Engineer: The target is threonine-tRNA ligase, with this sequence: MIHRAILGSVERMLAILAENYAGKWPFWLSPFQVMVIPTGASTEDYAKEVQRIIHEHGFMVDVDTDQGTTFSKKIRKAQLAQYNFILVVGDREKQNSTVNIRTRDSKQHGERSLTELVSRLSELCESRVRNAEEVF

The starting minibinder is: SSSEEKEERIERIVMRALEVITRFIKKEVKEELPSPEELKELEEEVIEEFDKFLEKLKLSPEFREKLREKVRERLREFFAKLIKEAENQ

Modelled complex:
């Protein structure tokens, strides 16, 4: 009885994923929610810490510390992969415990504390809005 | 190499979708507390839904079968934990 409601939701989620497997997924369902990118070697440890914290709050988050690619290439790669939110962390952000936020539509939303970001992302997931990047 | 990159991307998408969906199921199971028998039935039906999903992705037969086995393994492991928890209630 009760498992039919769960199954119906799973069927709807898979239908959404099948229609959008080319990569423009709503944030709450996205397998590519957040990408963290350091601006250089001095902020790689902070980028990994940011990734760890966001992951512990239940988000699908990656960090790109690939030594063989430039910062500009990391940004383009994350945009092509359609990560909903791209977090840039430089020395300023490391010092201030903040991140600089871009969305996959290439809009820049500026610097925010990690605490404020996590709170807002949680709201967007819970509300299941389809336009999270627009209303962020 | 380009074919390998596409296959890696698709596999990441499928396996992360699996993670998102199993988190949803776990949350609902905690609220609804289905019986072990209900969970066994749900497992079979969820596996079938993922099989249908993979058929829609226009994959090579070899790659689809690789993903199907990975998806089924993760789902059976996931449900085994849920069923064990329900039996302890």
């Amino acid at each position: 009885m009760i498992h039919r409601a769960i199954l119906g939701s799973v069927e709807r989620m898979l239908a959404i994923l099948a229609e959008n497997y080319a990569g423009k997924w709503p944030f709450w369902l996205s397998p590519f929610q957040v990408m963290v990118i350091p601006t250089g070697a001095s902020t790689e440890d902070y980028a990994k810490e940011v990734q760890r914290i966001i992951h512990e709050h239940g988000f699908m988050v990656d960090v790109d510390t690939d030594q063989g690619t430039t910062f500009s290439k990391k940004i383009r790669k994350a945009q092509l992969a359609q990560y909903n939110f791209i977090l840039v962390v430089g020395d300023r952000e490391k010092q201030n415990s903040t991140v600089n936020i871009r969305t996959r539509d290439s809009k820049q939303h500026g610097e925010r504390s990690l605490t404020e970001l996590v709170s807002r992302l949680s709201e967007l997931c819970e509300s299941r809005v389809r336009n999270a990047e627009e209303v962020f | 190499s380009s074919s390998e990159e596409k296959e890696e991307r698709i596999e990441r998408i499928v396996m992360r979708a699996l993670e998102v969906i199993t988190r949803f199921i776990k949350k609902e199971v905690k609220e609804e507390l289905p019986s072990p028998e209900e969970l066994k039935e749900l497992e079979e039906e969820v596996i079938e839904e993922f099989d249908k999903f993979l058929e829609k992705l226009k994959l090579s037969p070899e790659f689809r079968e690789k993903l199907r086995e990975k998806v089924r393994e993760r789902l059976r492991e996931f449900f085994a934990k849920l069923i064990k928890e329900a039996e302890n209630q």

Analyst: All structures and outcomes here are computed predictions, untested by experiment.

Engineer: The first mutant has R16M and V20F in binder helix 1, where Arg16 touches target Pro31 and Val20 touches target Leu29. Does it bind more tightly than the start, our reference?

Analyst: No, predicted binding is weaker. Met16 keeps target Pro31 and adds Met60, while Phe20 reaches target Leu29, Ser30, Gln33 and Met60. Losing the arginine or adding bulk may outweigh those contacts. Neither swap is kept.

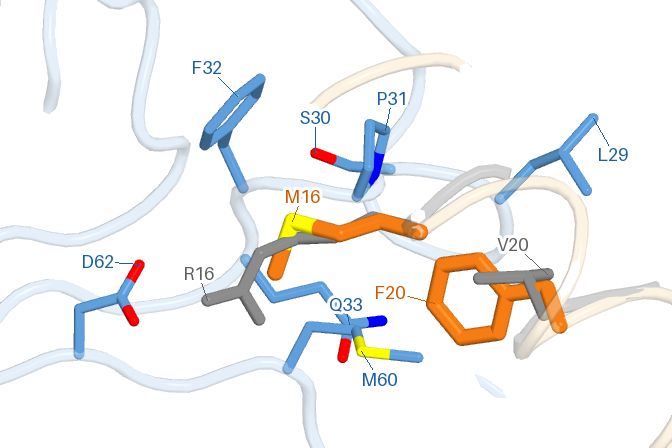
R16M and V20F near target Leu29, Pro31 and Met60, with old side chains gray, new ones orange and target residues blue. The close-ups each come from a single predicted structure, whose polar contacts are dashed; the text counts only contacts that most of the models share.

Engineer: Binder Ala17 rests on target Leu17. In helix 2, Glu38 grazes target Ile2 and His3, and Glu45 hydrogen-bonds to target His3 and touches Leu7. How would A17R, E38D and E45K fare?

Analyst: Likely worse than the reference, which stays. Arg17 meets target Leu17 and Trp25, Asp38 touches His3, and Lys45 forms a salt bridge with target Glu11. The binder shifts, perhaps to accommodate a long, charged side chain on a hydrophobic patch.

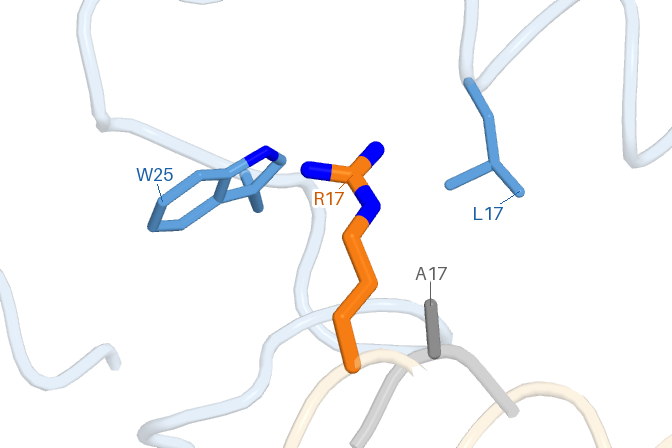
A17R beside target Leu17 and Trp25.

Engineer: What is the expected effect of R16E alone, reversing the binder's charge beside target Pro31?

Analyst: It is expected to diminish binding, so Arg16 stays. Glu16 still touches Pro31, and binder Arg9 gains a hydrogen bond to the backbone of target Ala22, but binder Arg12 loses its salt bridge to target Asp62. An acid may be unwelcome so near that aspartate.

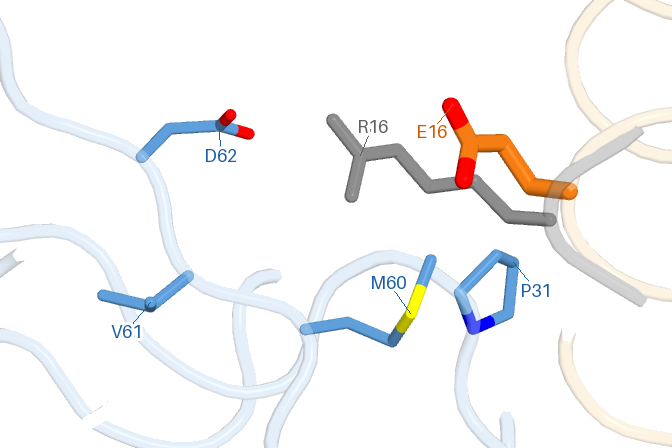
R16E with target Pro31, Met60 and Asp62.

Engineer: Binder Ile10, in helix 1, has no lasting target contact. Does I10T tighten binding?

Analyst: Yes, it is predicted to bind more tightly and becomes the reference. Thr10 lies against target Tyr21 and hydrogen-bonds to it. The hydroxyl probably helps by giving the tyrosine a polar partner, which isoleucine cannot do.

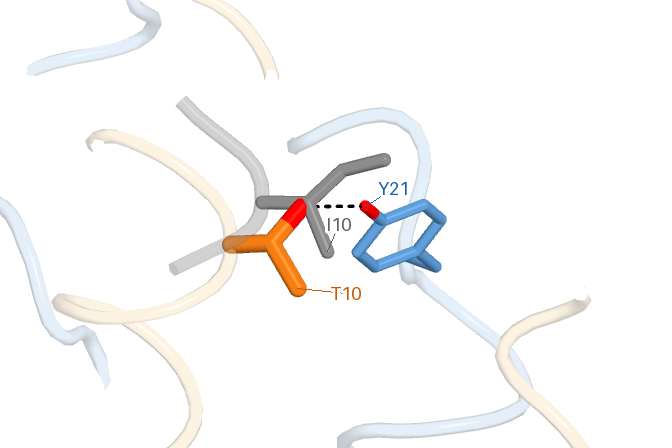
I10T beside target Tyr21.

Engineer: Binder Arg16 now hydrogen-bonds to the backbone of target Ser30 and touches Ser30, Pro31 and Met60. Val46, in helix 2, brushes target Leu7. How would R16M with V46L fare?

Analyst: Likely far worse, so both are dropped. Met16 keeps Pro31 and Met60 but lacks the hydrogen bond. Leu46 reaches target Val10, and binder Ile21 loses target Met13. The missing bond is a plausible cause, though the larger leucine may also disturb the packing.

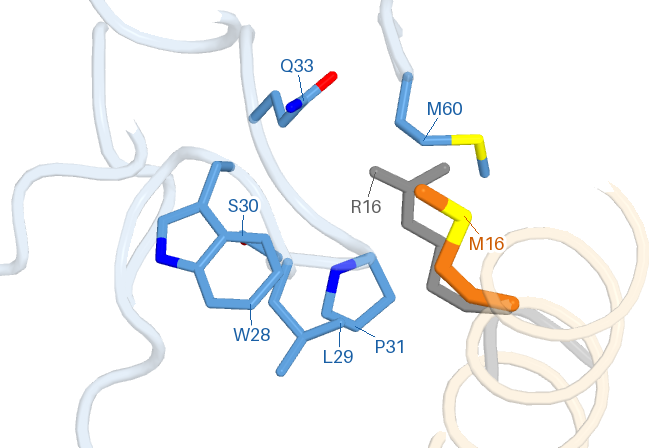
R16M with target Ser30, Pro31 and Met60.

Engineer: What should I expect from R16I at that same site, plus F53Y in helix 2, where Phe53 covers target Leu14, Leu17 and Ala18?

Analyst: Sharply diminished predicted binding, leaving the reference unchanged. The binder cannot be placed reliably, so there are no new contacts to read. Isoleucine cannot make arginine's hydrogen bond, and tyrosine brings a hydroxyl to a nonpolar patch. Either could be responsible.

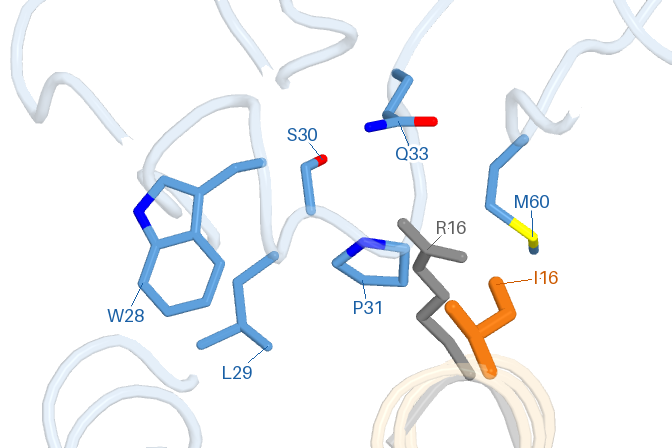
R16I laid onto the reference pose, near target Ser30, Pro31 and Met60.

Engineer: Binder Pro34 sits in a loop without a stable target contact. Does the P34L mutant bind more tightly?

Analyst: No, modelled binding is weaker, and Pro34 stays. Leu34 reaches target Ile2, while contacts rearrange along helix 1: binder Arg16 gains a salt bridge to target Asp62, for instance, but Arg12 loses its hydrogen bond to the backbone of target Pro31. Proline's rigidity may help position the helices.

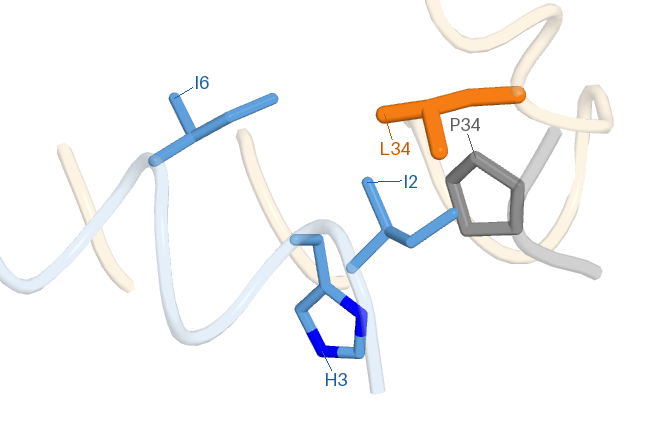
P34L near target Ile2, His3 and Ile6.

Engineer: Glu8, in binder helix 1, also has no regular partner on the target. How would E8A fare?

Analyst: Likely on par with the reference, and it is not adopted. Ala8 finds no partner either, which suggests this side chain contributes little to the interface.

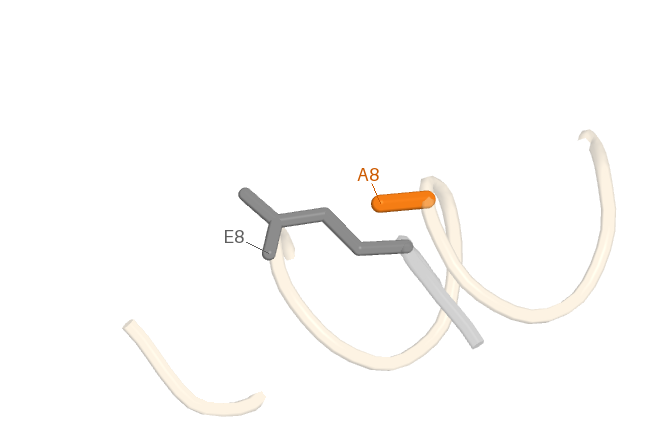
E8A, with no target residue close enough to draw.

Engineer: Binder Arg9 touches target Phe32, binder Glu32 touches target Ile2, and Glu41 in helix 2 skims target His3. What is the expected effect of R9K, E32G and E41M?

Analyst: Essentially none is expected, so the reference stands. Lys9 keeps Phe32, Met41 still skims His3, and Gly32 gives up Ile2. That last contact seems dispensable, unless the swaps offset one another.

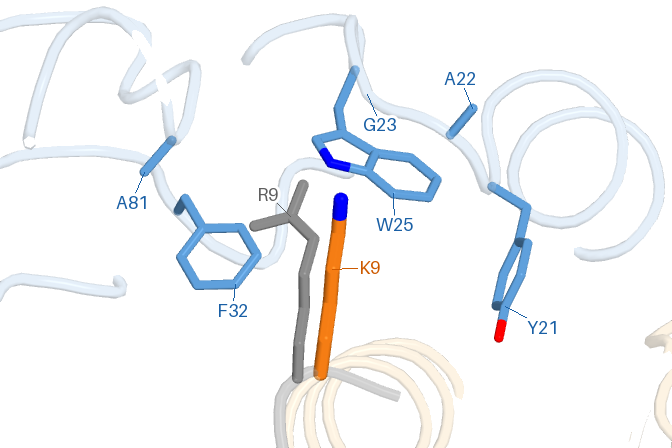
R9K among target Tyr21, Trp25 and Phe32.

Engineer: Binder Arg12 bonds to the backbone of target Pro31, touches Phe32 and pairs with Asp62. Binder Arg16 bonds to the backbone of target Ser30. Does R12A with R16I bind more tightly?

Analyst: No, predicted binding is far weaker, and both arginines stay. No dependable bound arrangement emerges. Neither replacement side chain can form hydrogen bonds or salt bridges, so the binder probably loses its polar anchor on this target loop.

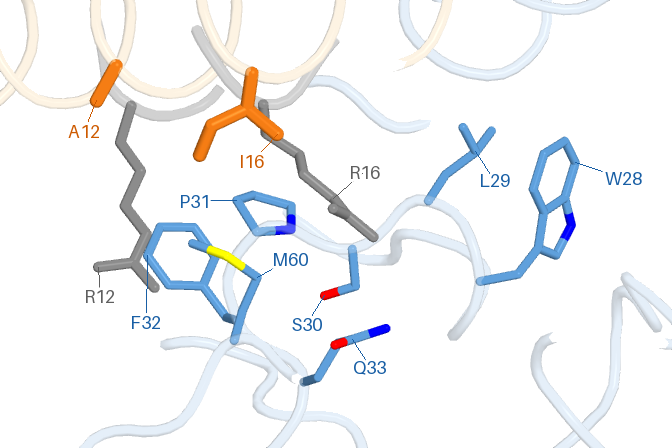
R12A and R16I near target Ser30, Pro31 and Phe32.

Engineer: In helix 1, Ile13 lies against target Tyr21 and Trp25, while Met15 makes no consistent contact. Were the binder to carry I13V and M15N, how would it fare?

Analyst: Likely better, and this becomes the reference. Val13 keeps Trp25, Asn15 stays unengaged, and binder Arg16 gains contact with target Leu29. The smaller valine may let the helix settle closer, but its effect cannot be separated from that of M15N.

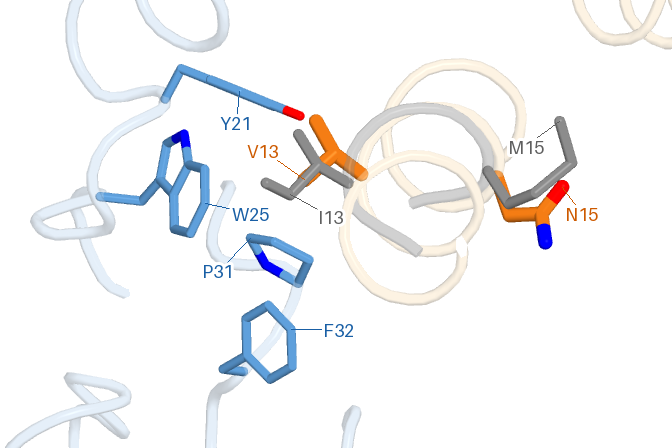
I13V and M15N with target Tyr21, Trp25, Pro31 and Phe32.

Engineer: On the same helix, Glu19 grazes target Met60, and Ile21 contacts target Val10, Met13 and Leu14. What should E19Q with I21V do?

Analyst: They are expected to enhance binding, and both carry forward. Gln19 brushes target Gly58 and Met60, and Val21 keeps Val10 and Leu14. Binder Val20 now reaches target Met13, and binder Arg23 hydrogen-bonds to the backbone of Gly58. Trimming a side chain may again improve the seating, though removing the charge could also matter.

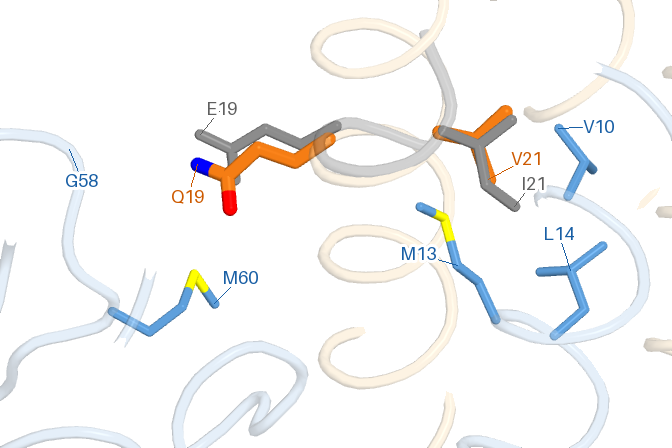
I21V and E19Q with target Val10, Met13, Leu14, Gly58 and Met60.

Engineer: Binder Arg9 now rests on target Trp25 and Phe32. Glu31 in helix 1 and Lys58 in a binder loop hold no contact. Do R9L, E31R and K58P tighten binding?

Analyst: Yes, computed binding is tighter, making this the reference. Leu9 meets target Tyr21, Ala22 and Phe32, Pro58 also meets Tyr21, and Arg31 stays unengaged. Binder Glu32 picks up target Ile2 again. More nonpolar cover around Tyr21 is a plausible reason, though no single swap can be credited.

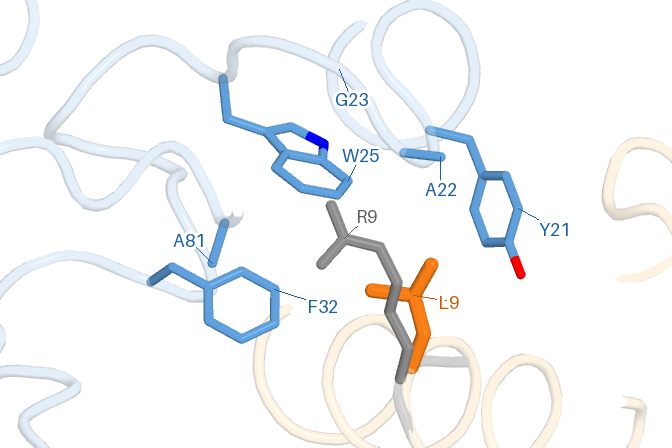
R9L among target Tyr21, Ala22, Trp25 and Phe32.

Engineer: Binder Arg12 holds target Pro31 and Asp62, and Arg16 now bonds to the backbone of target Trp28, Leu29 and Ser30. Glu49, in helix 2, touches target Leu7 and the like-charged Glu11. How would R12Y, R16E and E49D fare?

Analyst: Likely far worse, so none is kept. The mutant has no trustworthy placement on the target. Losing the arginines' network of bonds is the likeliest explanation, and the part played by Asp49 is unknown.

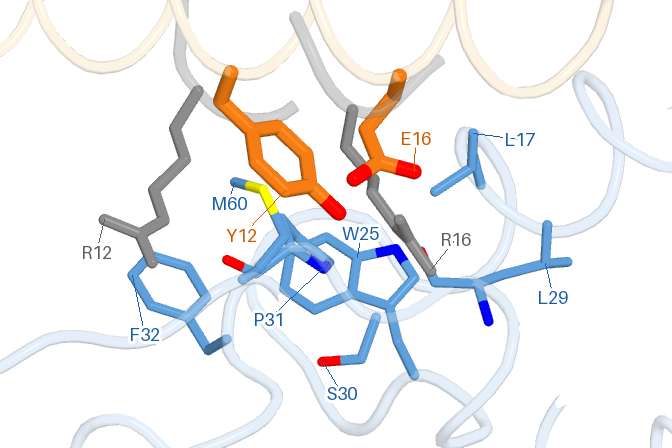
R16E and R12Y laid onto the reference pose, near target Leu29, Ser30, Pro31 and Phe32.

Engineer: Phe24, in binder helix 1, spans target Ile6, Ser9, Val10 and Met13. What is the expected effect of F24I?

Analyst: It is expected to diminish binding greatly, so Phe24 stays. Ile24 only grazes target Ser9 and Arg128. Nearby, binder Val21 trades target Leu14 for Met13, and binder Ile25 loses target Val10. A shorter, branched side chain apparently cannot fill the space the ring occupies.

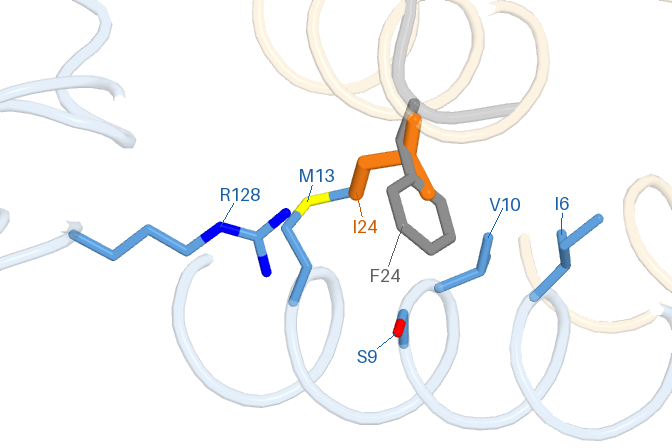
F24I with target Ile6, Ser9, Val10, Met13 and Arg128.

Engineer: In binder helix 2, Glu45 touches target Leu7 and Lys56 touches target Ala18. Does E45K with K56F bind more tightly?

Analyst: No, predicted binding is essentially unchanged, and the reference stands. Lys45 still touches Leu7, while Phe56 only brushes Ala18. The Leu7 contact probably relies on the side chain's carbon stem, which glutamate and lysine both offer.

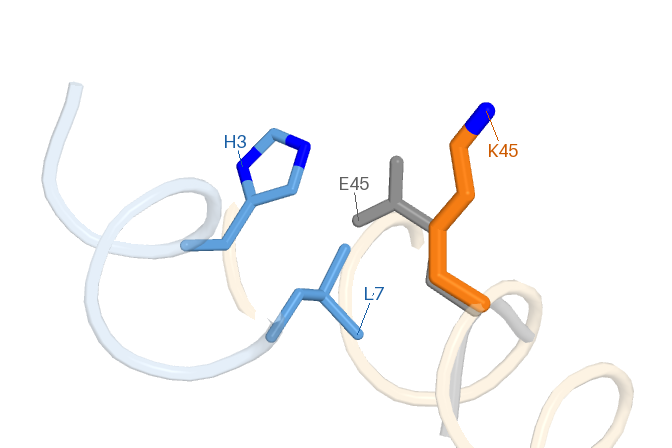
E45K beside target His3 and Leu7.

Engineer: Binder Val21 sits on target Val10 and Leu14, and Phe50 in helix 2 also meets Leu14. How would V21I with F50M fare?

Analyst: Likely worse, so neither is adopted. Both new residues keep those partners, but binder Ile25 loses target Val10, and binder Lys56 and Leu57 lose target Ala18. The larger Ile21 may prop the helices away, consistent with the earlier gain that included I21V. Losing the ring at position 50 could contribute too.

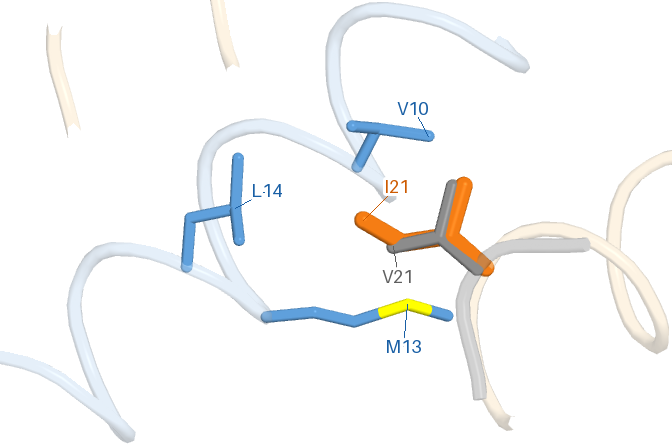
V21I with target Val10, Met13 and Leu14.

Engineer: Binder Gln19 skims target Gly58 and Met60, Phe24 covers target Ile6, Ser9, Val10 and Met13, and Glu49 touches target Leu7 and Glu11. What should I expect from Q19F, F24M and E49N?

Analyst: A large drop in predicted binding, so none carries forward. Phe19 grazes Gly58, Met24 keeps the ring's partners, and Asn49 moves to target Val10. As with F24I, binder Val21 loses target Leu14 and Ile25 loses target Val10. That hints that the ring supports its neighbours' packing, though the other swaps may share the blame.

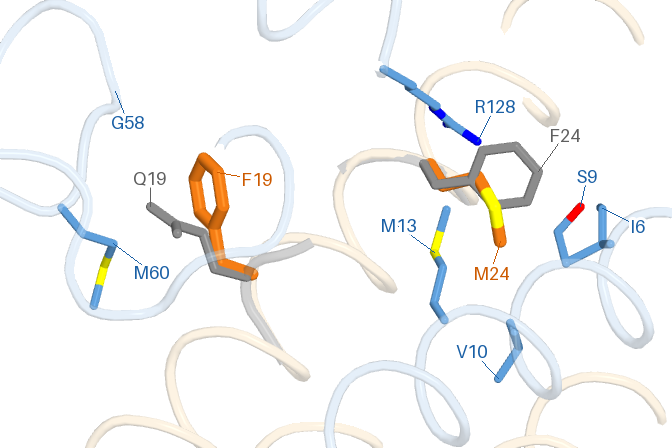
F24M and Q19F with target Ile6, Val10, Met13, Gly58 and Met60.

Engineer: Which design is best overall?

Analyst: The one carrying R9L, I10T, I13V, M15N, E19Q, I21V, E31R and K58P. It is predicted to bind far better than the start, with a confidently modelled interface. Its sequence is: SSSEEKEELTERVVNRALQVVTRFIKKEVKRELPSPEELKELEEEVIEEFDKFLEKLPLSPEFREKLREKVRERLREFFAKLIKEAENQ

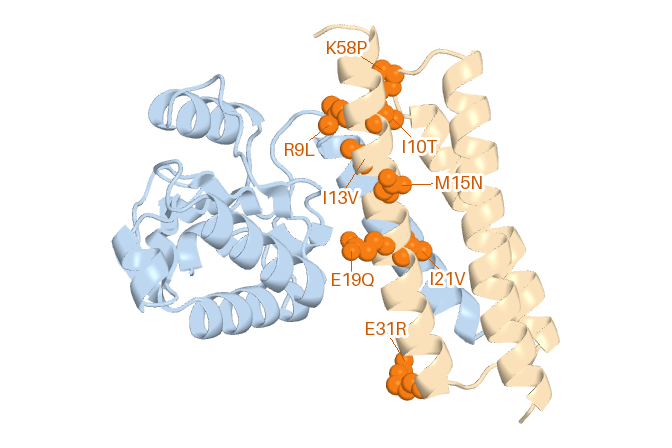
The final complex, with the target pale blue, the binder pale orange and side chains that differ from the start as orange spheres.

Engineer: What does this target want from a binder?

Analyst: The predictions favor arginines at binder positions 12 and 16, which bond to the target backbone from Trp28 to Pro31, with Arg12 also pairing with target Asp62. Every mutant replacing Arg16 fares worse, while Arg12 is only ever changed alongside it.

They also favor a hydrophobic face against the target helix running from Ile6 to Ala18, with an aromatic ring at binder position 24, joined by Val20, Ile25, Phe50 and Phe53. Around target Tyr21, they favor a hydrogen-bonding threonine at binder position 10. Nonpolar Leu9 and Pro58 and compact valines at 13 and 21 seem to suit the binder too, though that evidence comes from combined swaps.

The changes to avoid are an acid at binder position 16, isoleucine at 24 and leucine in place of the loop's Pro34, and less certainly a bulky charged residue at 17. Added contacts alone are a poor guide, since several mutants gain some and still lose predicted affinity.